Designing a nanobody against the iron-sulfur cluster assembly protein CyaY

This site on CyaY, from Rhodocyclales, asks a binder to handle two kinds of chemistry at close quarters. A helix presents small, nonpolar alanines among charged side chains, and the loops on either side carry several acids. A binder has to cover the nonpolar surface while compensating any polar group that it takes away from water.

The target sequence is: MEENEFNGLAEKVLAEIEAGLERSGADLDFELGAGGVLEVEFADGAKMVINRHAASREIWVAARSGGFHFRHDGSAWRDTRDGAELFAKLEALVSAQVGEPVTLR

The starting nanobody is: EVQLVESGGGLVQAGESLRLSCAASGSISSILLMGWYRQPPGKQREGVAAITAEGLTLYAESVKGRFAISKANAKNTVYLQMNSLRPEDTAVYYCKVADGSGGYWGQGTQVTVSS

A model of the two together, with the target as the first chain:
């Protein structure tokens, strides 16, 4: 995947995640910064950071439970370790942290 | 793809119970989260209950103590036991599954609670 194509896909998905967080109404704060870093802060002060790594062509998610890396397979962003789709993983992580069901799509 | 079949909705009186079920079929990979969302008349869809792959149960505050979510792993089926129903629980209830391939929504089942 060329870097320009990666940057476009990454920018799109970060915007989609941001929009999903906004629609969710969950008890959390978030901000998509200029570097393409989406920071999420939960009510208990825990943080989740979602950013892109152009050199590896990956989206990286840092959560309380650990770090996750996602690569685009042509149709979806997939966890590089277990193949899970990005939004499915994020929904599970965010829901567990919030303590209530959260959907981002 | 994945298909979700919801059942168990209906019309009941306040204080009664209903049990919803949602069976997932098709090309399912590892399930990460299964759950129920509802859309009350004229309002946005809201979370009701979910269960993670690890068995952690999650509930909206408005249903805690009244609703119980469970799953049958071998059948890829999630259940919602709804006790002590109130008129404000009236909504279309949607099943959602987040598996390794993505997220899937059911078509919805109507629950109507009369006073």
């Amino acid at each position: 995947m060329e870097e320009n194509e990666f940057n476009g896909l990454a920018e799109k998905v970060l915007a989609e995640i941001e929009a999903g967080l906004e629609r969710s109404g969950a008890d959390l704060d978030f901000e998509l910064g200029a570097g393409g870093v989406l920071e999420v802060e939960f009510a208990d002060g825990a943080k989740m950071v979602i950013n892109r790594h152009a050199a590896s062509r990956e989206i990286w998610v840092a959560a309380r439970s650990g770090g996750f890396h996602f690569r685009h397979d042509g149709s979806a962003w997939r966890d590089t370790r277990d193949g899970a789709e990005l939004f499915a993983k994020l929904e599970a992580l965010v829901s567990a942290q919030v303590g209530e069901p959260v959907t981002l799509r | 793809e994945v298909q979700l079949v919801e059942s168990g909705g209906g019309l009941v009186q306040a204080g009664e119970s209903l049990r919803l079920s949602c069976a997932a079929s098709g090309s399912i990979s590892s399930i990460l989260l299964m759950g129920w969302y509802r859309q009350p008349p004229g309002k946005q869809r809201e979370g009701v209950a979910a269960i993670t792959a690890e068995g952690l149960t999650l509930y909206a505050e408005s249903v805690k103590g009244r609703f119980a979510i469970s799953k049958a792993n071998a059948k890829n089926t999630v259940y919602l036991q709804m006790n002590s129903l109130r008129p404000e629980d009236t909504a279309v209830y949607y099943c959602k599954v987040a598996d390794g391939s993505g997220g899937y929504w059911g078509q919805g089942t109507q629950v109507t609670v009369s006073s």

All structures and binding outcomes here are computational predictions, not measurements. Residues are numbered sequentially along each chain, without an antibody numbering scheme.

At the start, the binder's Leu32, Leu33, Leu56 and Leu58 lie along the target helix, its Lys96 pairs with target Glu91, and its Tyr37 and Ala50 meet target Pro101 in the following loop. This nanobody is the first lead, and each design is built on the current lead and compared with it.

1. Ala98→Asn, in CDR3, has a large positive predicted effect. The alanine simply rests against target Ala88. Asparagine keeps that contact and adds hydrogen bonds to the Ala88 backbone and to target Glu91, so its amide probably pays off by satisfying polar groups on the helix. Elsewhere, binder Tyr59 gains a main-chain hydrogen bond with target Gly99. This design becomes the current lead.

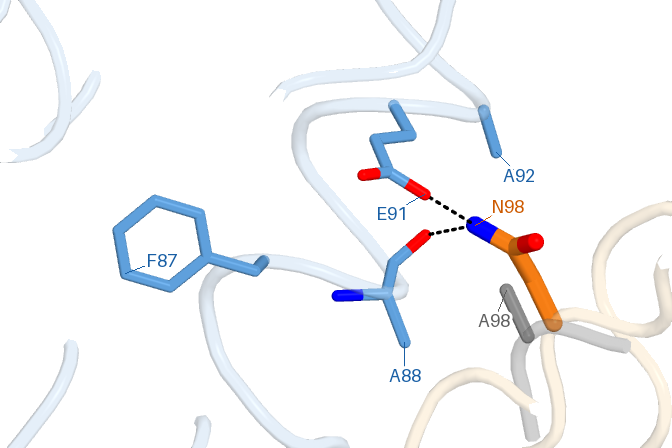
Ala98→Asn beside target Phe87, Ala88, Glu91 and Ala92, with the old side chain gray, the new one orange and the target's residues blue. Dashes in these pictures mark polar contacts in a single prediction; some don't hold up in repeat predictions, and the text doesn't count them.

2. Gly100→Leu, also in CDR3, gives a better predicted binder. The backbone here hydrogen-bonds to target Arg78 and Glu85 both before and after, and leucine adds a side chain that lies against target Ala84. That nonpolar contact seems to outweigh the loss of a hydrogen bond from binder Tyr37 to the backbone of target Val102. The edit is carried forward.

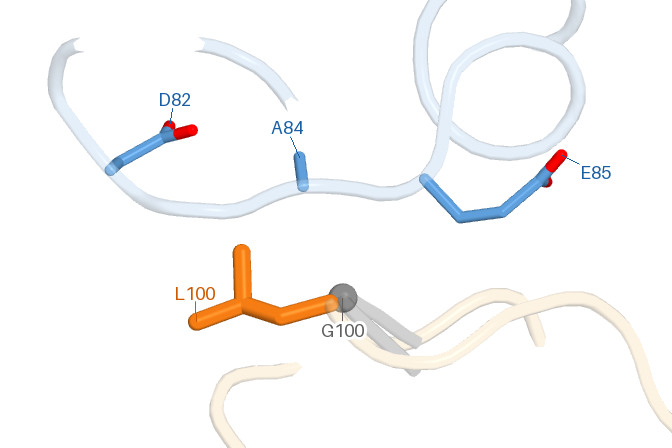
Gly100→Leu with target Asp82, Ala84 and Glu85.

3. Thr57→Pro, in CDR2, leaves the prediction about the same. Neither residue makes a lasting contact with the target. The neighbouring binder Leu56 comes away from target Ala96, apparently at little cost, and the current lead keeps its threonine.

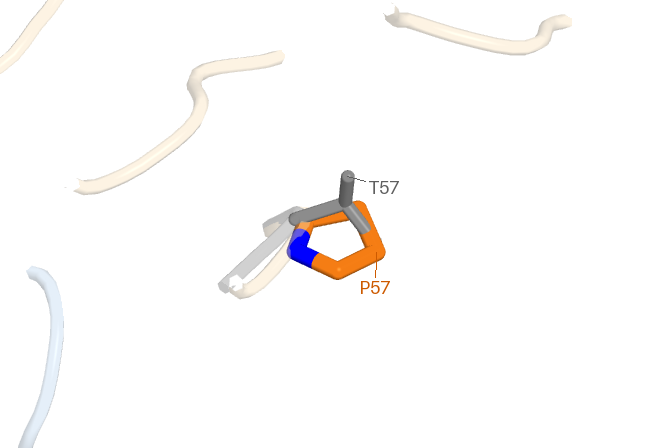
Thr57→Pro, with no target residue near enough to draw.

4. With Ala53→Gly, in CDR2, the predicted effect is neutral. This position has no steady hold on the target with or without its methyl group, so there is little at the interface to gain or lose. The current lead is unchanged.

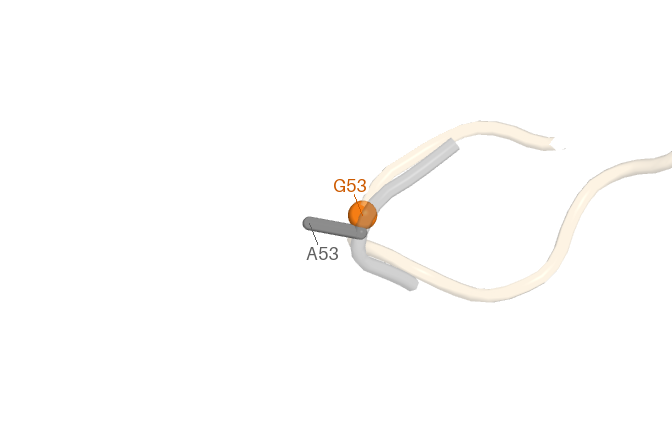
Ala53→Gly, with no target residue within drawing distance.

5. Asn98→Leu makes a much poorer predicted binder. Leucine touches target Ala88 and Glu91, but its side chain can hydrogen-bond to neither, and it probably leaves the carboxylate partly covered and short of a partner. Binder Leu32 and Leu33 also lose their respective contacts with target Lys89 and Ala92. Binder Tyr37 trades packing on target Thr103 for a hydrogen bond, and binder Lys96 bonds to that threonine too, but this does not compensate. Asparagine stays.

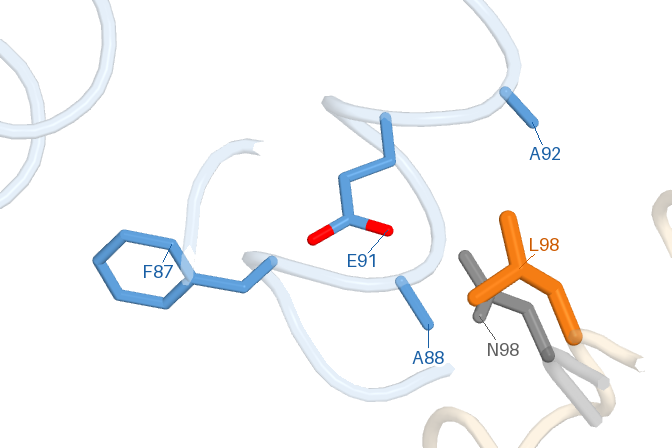
Asn98→Leu with target Phe87, Ala88, Glu91 and Ala92.

6. The predicted effect of Leu32→Val, in CDR1, is negative. Leucine sits against target Ala88 and Lys89, whereas valine only grazes Ala88 and Ala92. One carbon shorter, it seems unable to reach the helix properly. Although binder Leu33 picks up a contact with target Glu91, the edit is dropped.

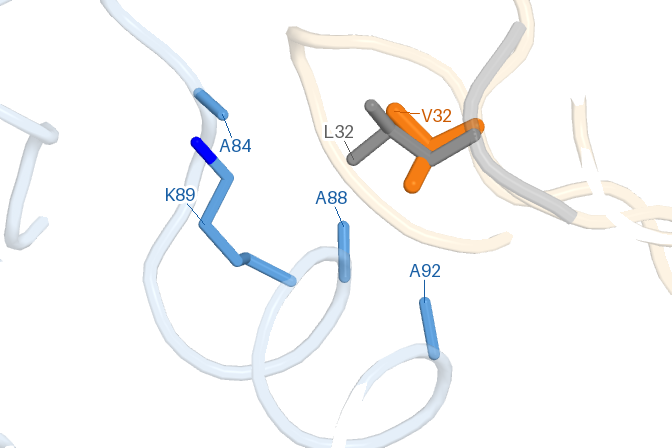
Leu32→Val with target Ala84, Ala88, Lys89 and Ala92.

7. Asn98→His has a strongly negative predicted effect. The complex cannot be placed with confidence, so there are no new contacts to compare with asparagine's bonds to target Ala88 and Glu91. The ring may be too bulky or may point its nitrogens poorly, but that is conjecture. The current lead stands.

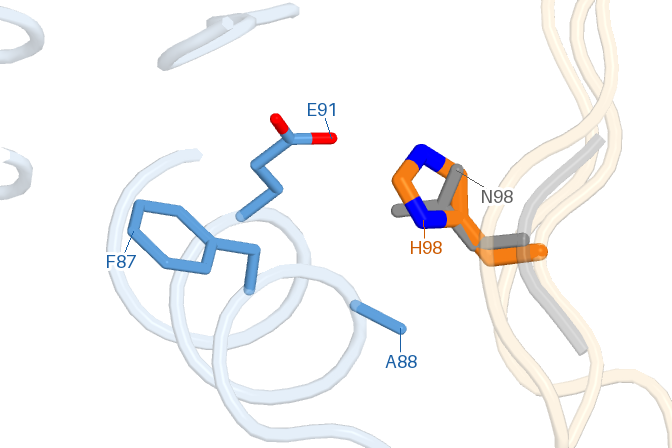
Asn98→His with target Phe87, Ala88 and Glu91.

8. Lys96→Arg, at the base of CDR3, is neither a better nor a poorer predicted binder. Arginine reproduces both the salt bridge to target Glu91 and the contact with target Thr103, and binder Tyr37 regains its bond to the backbone of target Val102. Either positive side chain appears to serve, and lysine is retained.

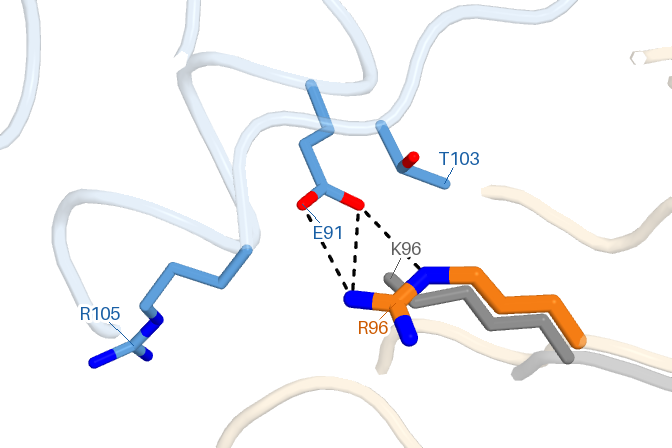
Lys96→Arg with target Glu91, Thr103 and Arg105.

9. Leu56→Lys, in CDR2, makes no real difference to predicted binding. Leucine leans on target Ala96, while lysine hydrogen-bonds to that residue's backbone. This looks like an even exchange of a nonpolar contact for a polar one, and it is not adopted.

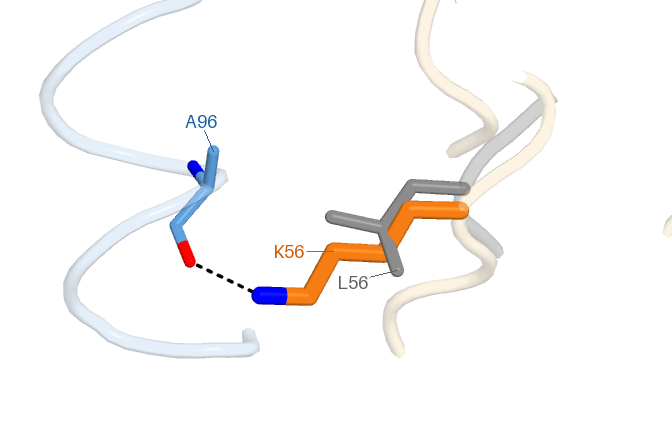
Leu56→Lys beside target Ala96.

10. Leu56→Asn, Leu58→Phe and Tyr59→Lys, made together in CDR2, give a poorer predicted binder. Asparagine gives up the contact with target Ala96. Phenylalanine covers the same target residues as leucine did, Ser95, Ala96, Gly99 and Glu100, and position 59 still only brushes the target loop. The lost contact is a tempting explanation, but design 3 loses it without harm. The contacts therefore do not identify a cause, and all three edits are discarded.

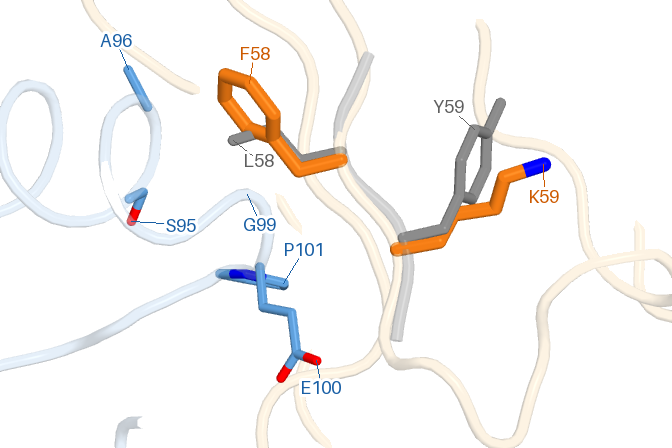
Leu58→Phe and Tyr59→Lys with target Ser95, Ala96, Gly99, Glu100 and Pro101.

11. For Lys96→Leu, the predicted effect is negative and large. The salt bridge to target Glu91 and the contact with target Thr103 disappear, and leucine finds no stable partner. Binder Asn98 also loses its bond to the backbone of target Ala88, though binder Tyr37 recovers its bond to target Val102. Since arginine is tolerated, the likely requirement is a positive charge that reaches Glu91. Lysine remains.

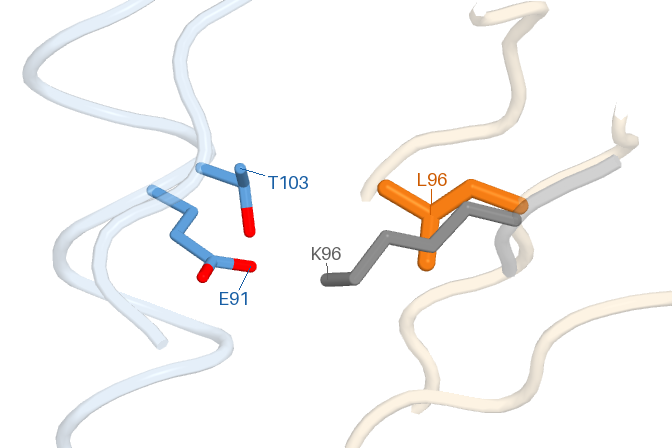
Lys96→Leu with target Glu91 and Thr103.

12. Leu100→Tyr yields a poorer predicted binder. Tyrosine preserves the backbone bonds to target Arg78 and Glu85 and the contact with Ala84, and it extends to target Asp82. The contacts alone do not explain the loss. Perhaps a large ring against an acidic side chain costs more than it earns, whereas leucine stops at the alanine. The current lead keeps leucine.

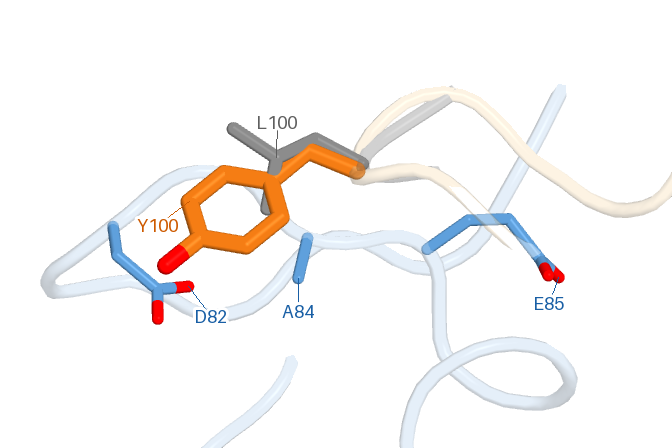
Leu100→Tyr with target Asp82, Ala84 and Glu85.

13. Ser101→Gln, in CDR3, leaves predicted binding essentially unchanged. Serine hydrogen-bonds to target Arg78 through its backbone, and glutamine also bonds to that arginine. The longer side chain recruits no new partner, and serine is kept.

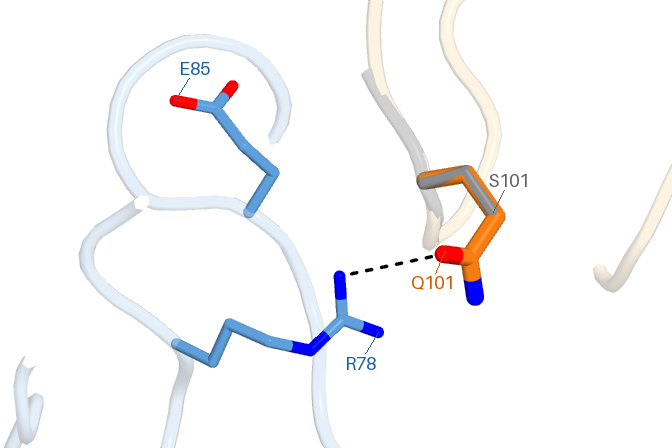
Ser101→Gln with target Arg78 and Glu85.

14. Ser30→Arg, Ala53→Gly and Gly103→Ile, one in each CDR, together have a positive predicted effect. None of the old residues engages the target steadily. Now binder Arg30 forms a salt bridge with target Asp82, and binder Ile103 settles against target Phe87 and Ala88. Binder Gly53 still has no steady contact and is neutral alone in design 4, so the gain probably comes from the charge pair, the nonpolar packing or both. All three edits enter the current lead.

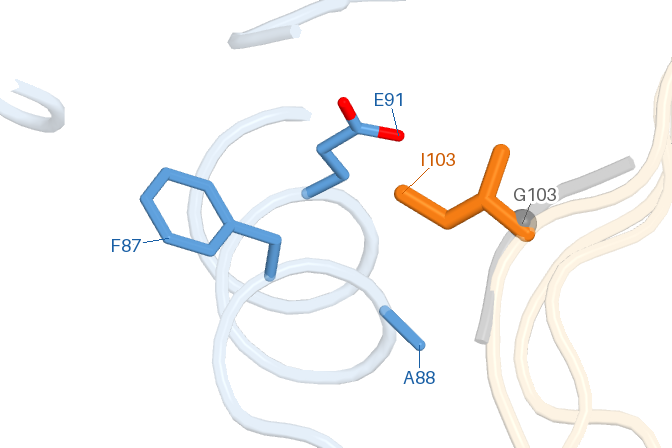
Gly103→Ile with target Phe87, Ala88 and Glu91.

15. Tyr59→Ala, in CDR2, is neutral in its predicted effect. Tyrosine only skims target Gly99, Glu100 and Pro101, and alanine makes a main-chain hydrogen bond with Gly99, which needs no particular side chain. The ring seems dispensable, but the edit is not taken up.

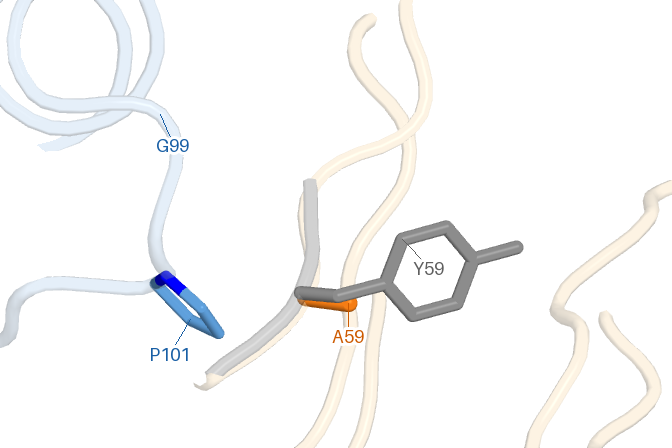
Tyr59→Ala with target Gly99 and Pro101.

16. Asn98→Leu, now made on the updated lead, gives a poorer predicted binder. Leucine contacts target Ala88, Glu91 and Ala92 but forfeits the amide's hydrogen bonds. Nearby, binder Ile103 reaches target Glu91 and binder Leu33 leaves target Ala92. Even the separation of two like charges, binder Glu61 and target Glu100, does not rescue the design. Packing again seems an inadequate substitute for hydrogen bonding here, and asparagine is retained.

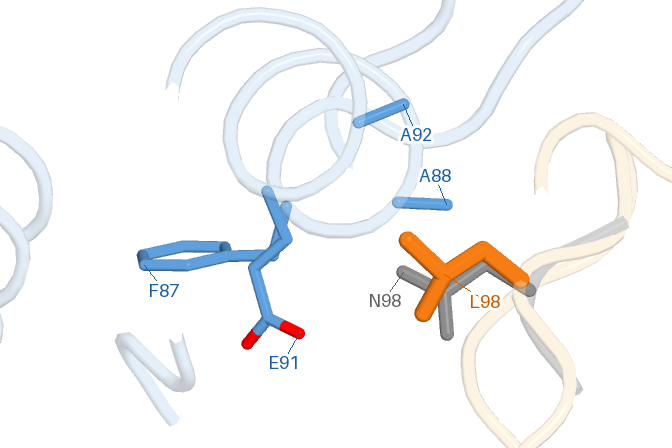
Asn98→Leu beside target Phe87, Ala88, Glu91 and Ala92.

17. Leu100→Gly, a return to the starting residue, has a strongly negative predicted effect. The main-chain bond with target Glu85 survives, but the Ala84 contact and the Arg78 bond go. Binder Leu32 shifts from target Ala88 to Ala92, and binder Leu33 and Ile103 let go of target Ala92 and Phe87 respectively, while binder Tyr37 regains its bond to target Val102. These scattered changes suggest that leucine helps seat the surrounding loops as well. It stays in place.

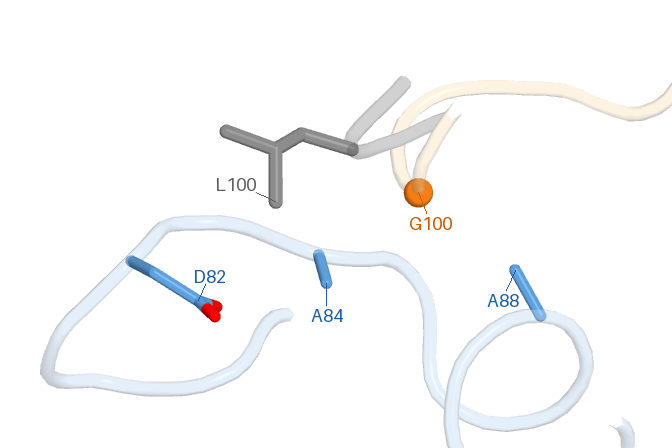
Leu100→Gly with target Asp82, Ala84 and Ala88.

The best overall is design 14, which carries Ser30→Arg, Ala53→Gly, Ala98→Asn, Gly100→Leu and Gly103→Ile. It is a far better predicted binder than the starting nanobody, and its interface is modelled with confidence.

Its sequence is: EVQLVESGGGLVQAGESLRLSCAASGSISRILLMGWYRQPPGKQREGVAAITGEGLTLYAESVKGRFAISKANAKNTVYLQMNSLRPEDTAVYYCKVNDLSGIYWGQGTQVTVSS

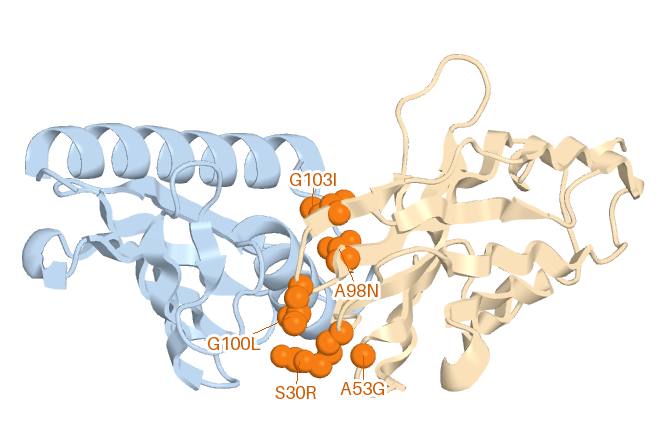
The final complex, with the target pale blue, the binder pale orange and the side chains that differ from the start as orange spheres.

The predictions favor a binder that meets target Glu91 with polar partners: a positive side chain, lysine or arginine, at binder position 96, and asparagine at 98, which also bonds to the backbone of target Ala88. Around that centre they favor medium-sized aliphatic side chains, with binder Leu100 on target Ala84 and binder Leu32 on target Ala88 and Lys89. Binder Arg30 facing target Asp82 and binder Ile103 on target Phe87 and Ala88 belong to a favored combination, though their separate contributions are unknown.

Binder positions 53, 56, 57, 59 and 101 each tolerate the single edit tried, although changing 56, 58 and 59 together lowers predicted binding. The changes most clearly disfavored are leucine in place of the charge at 96, leucine or histidine at 98, and glycine at 100. Shortening Leu32 to valine or enlarging Leu100 to tyrosine is also predicted to hurt, so these nonpolar positions appear to need a side chain matched in size to the surface it covers.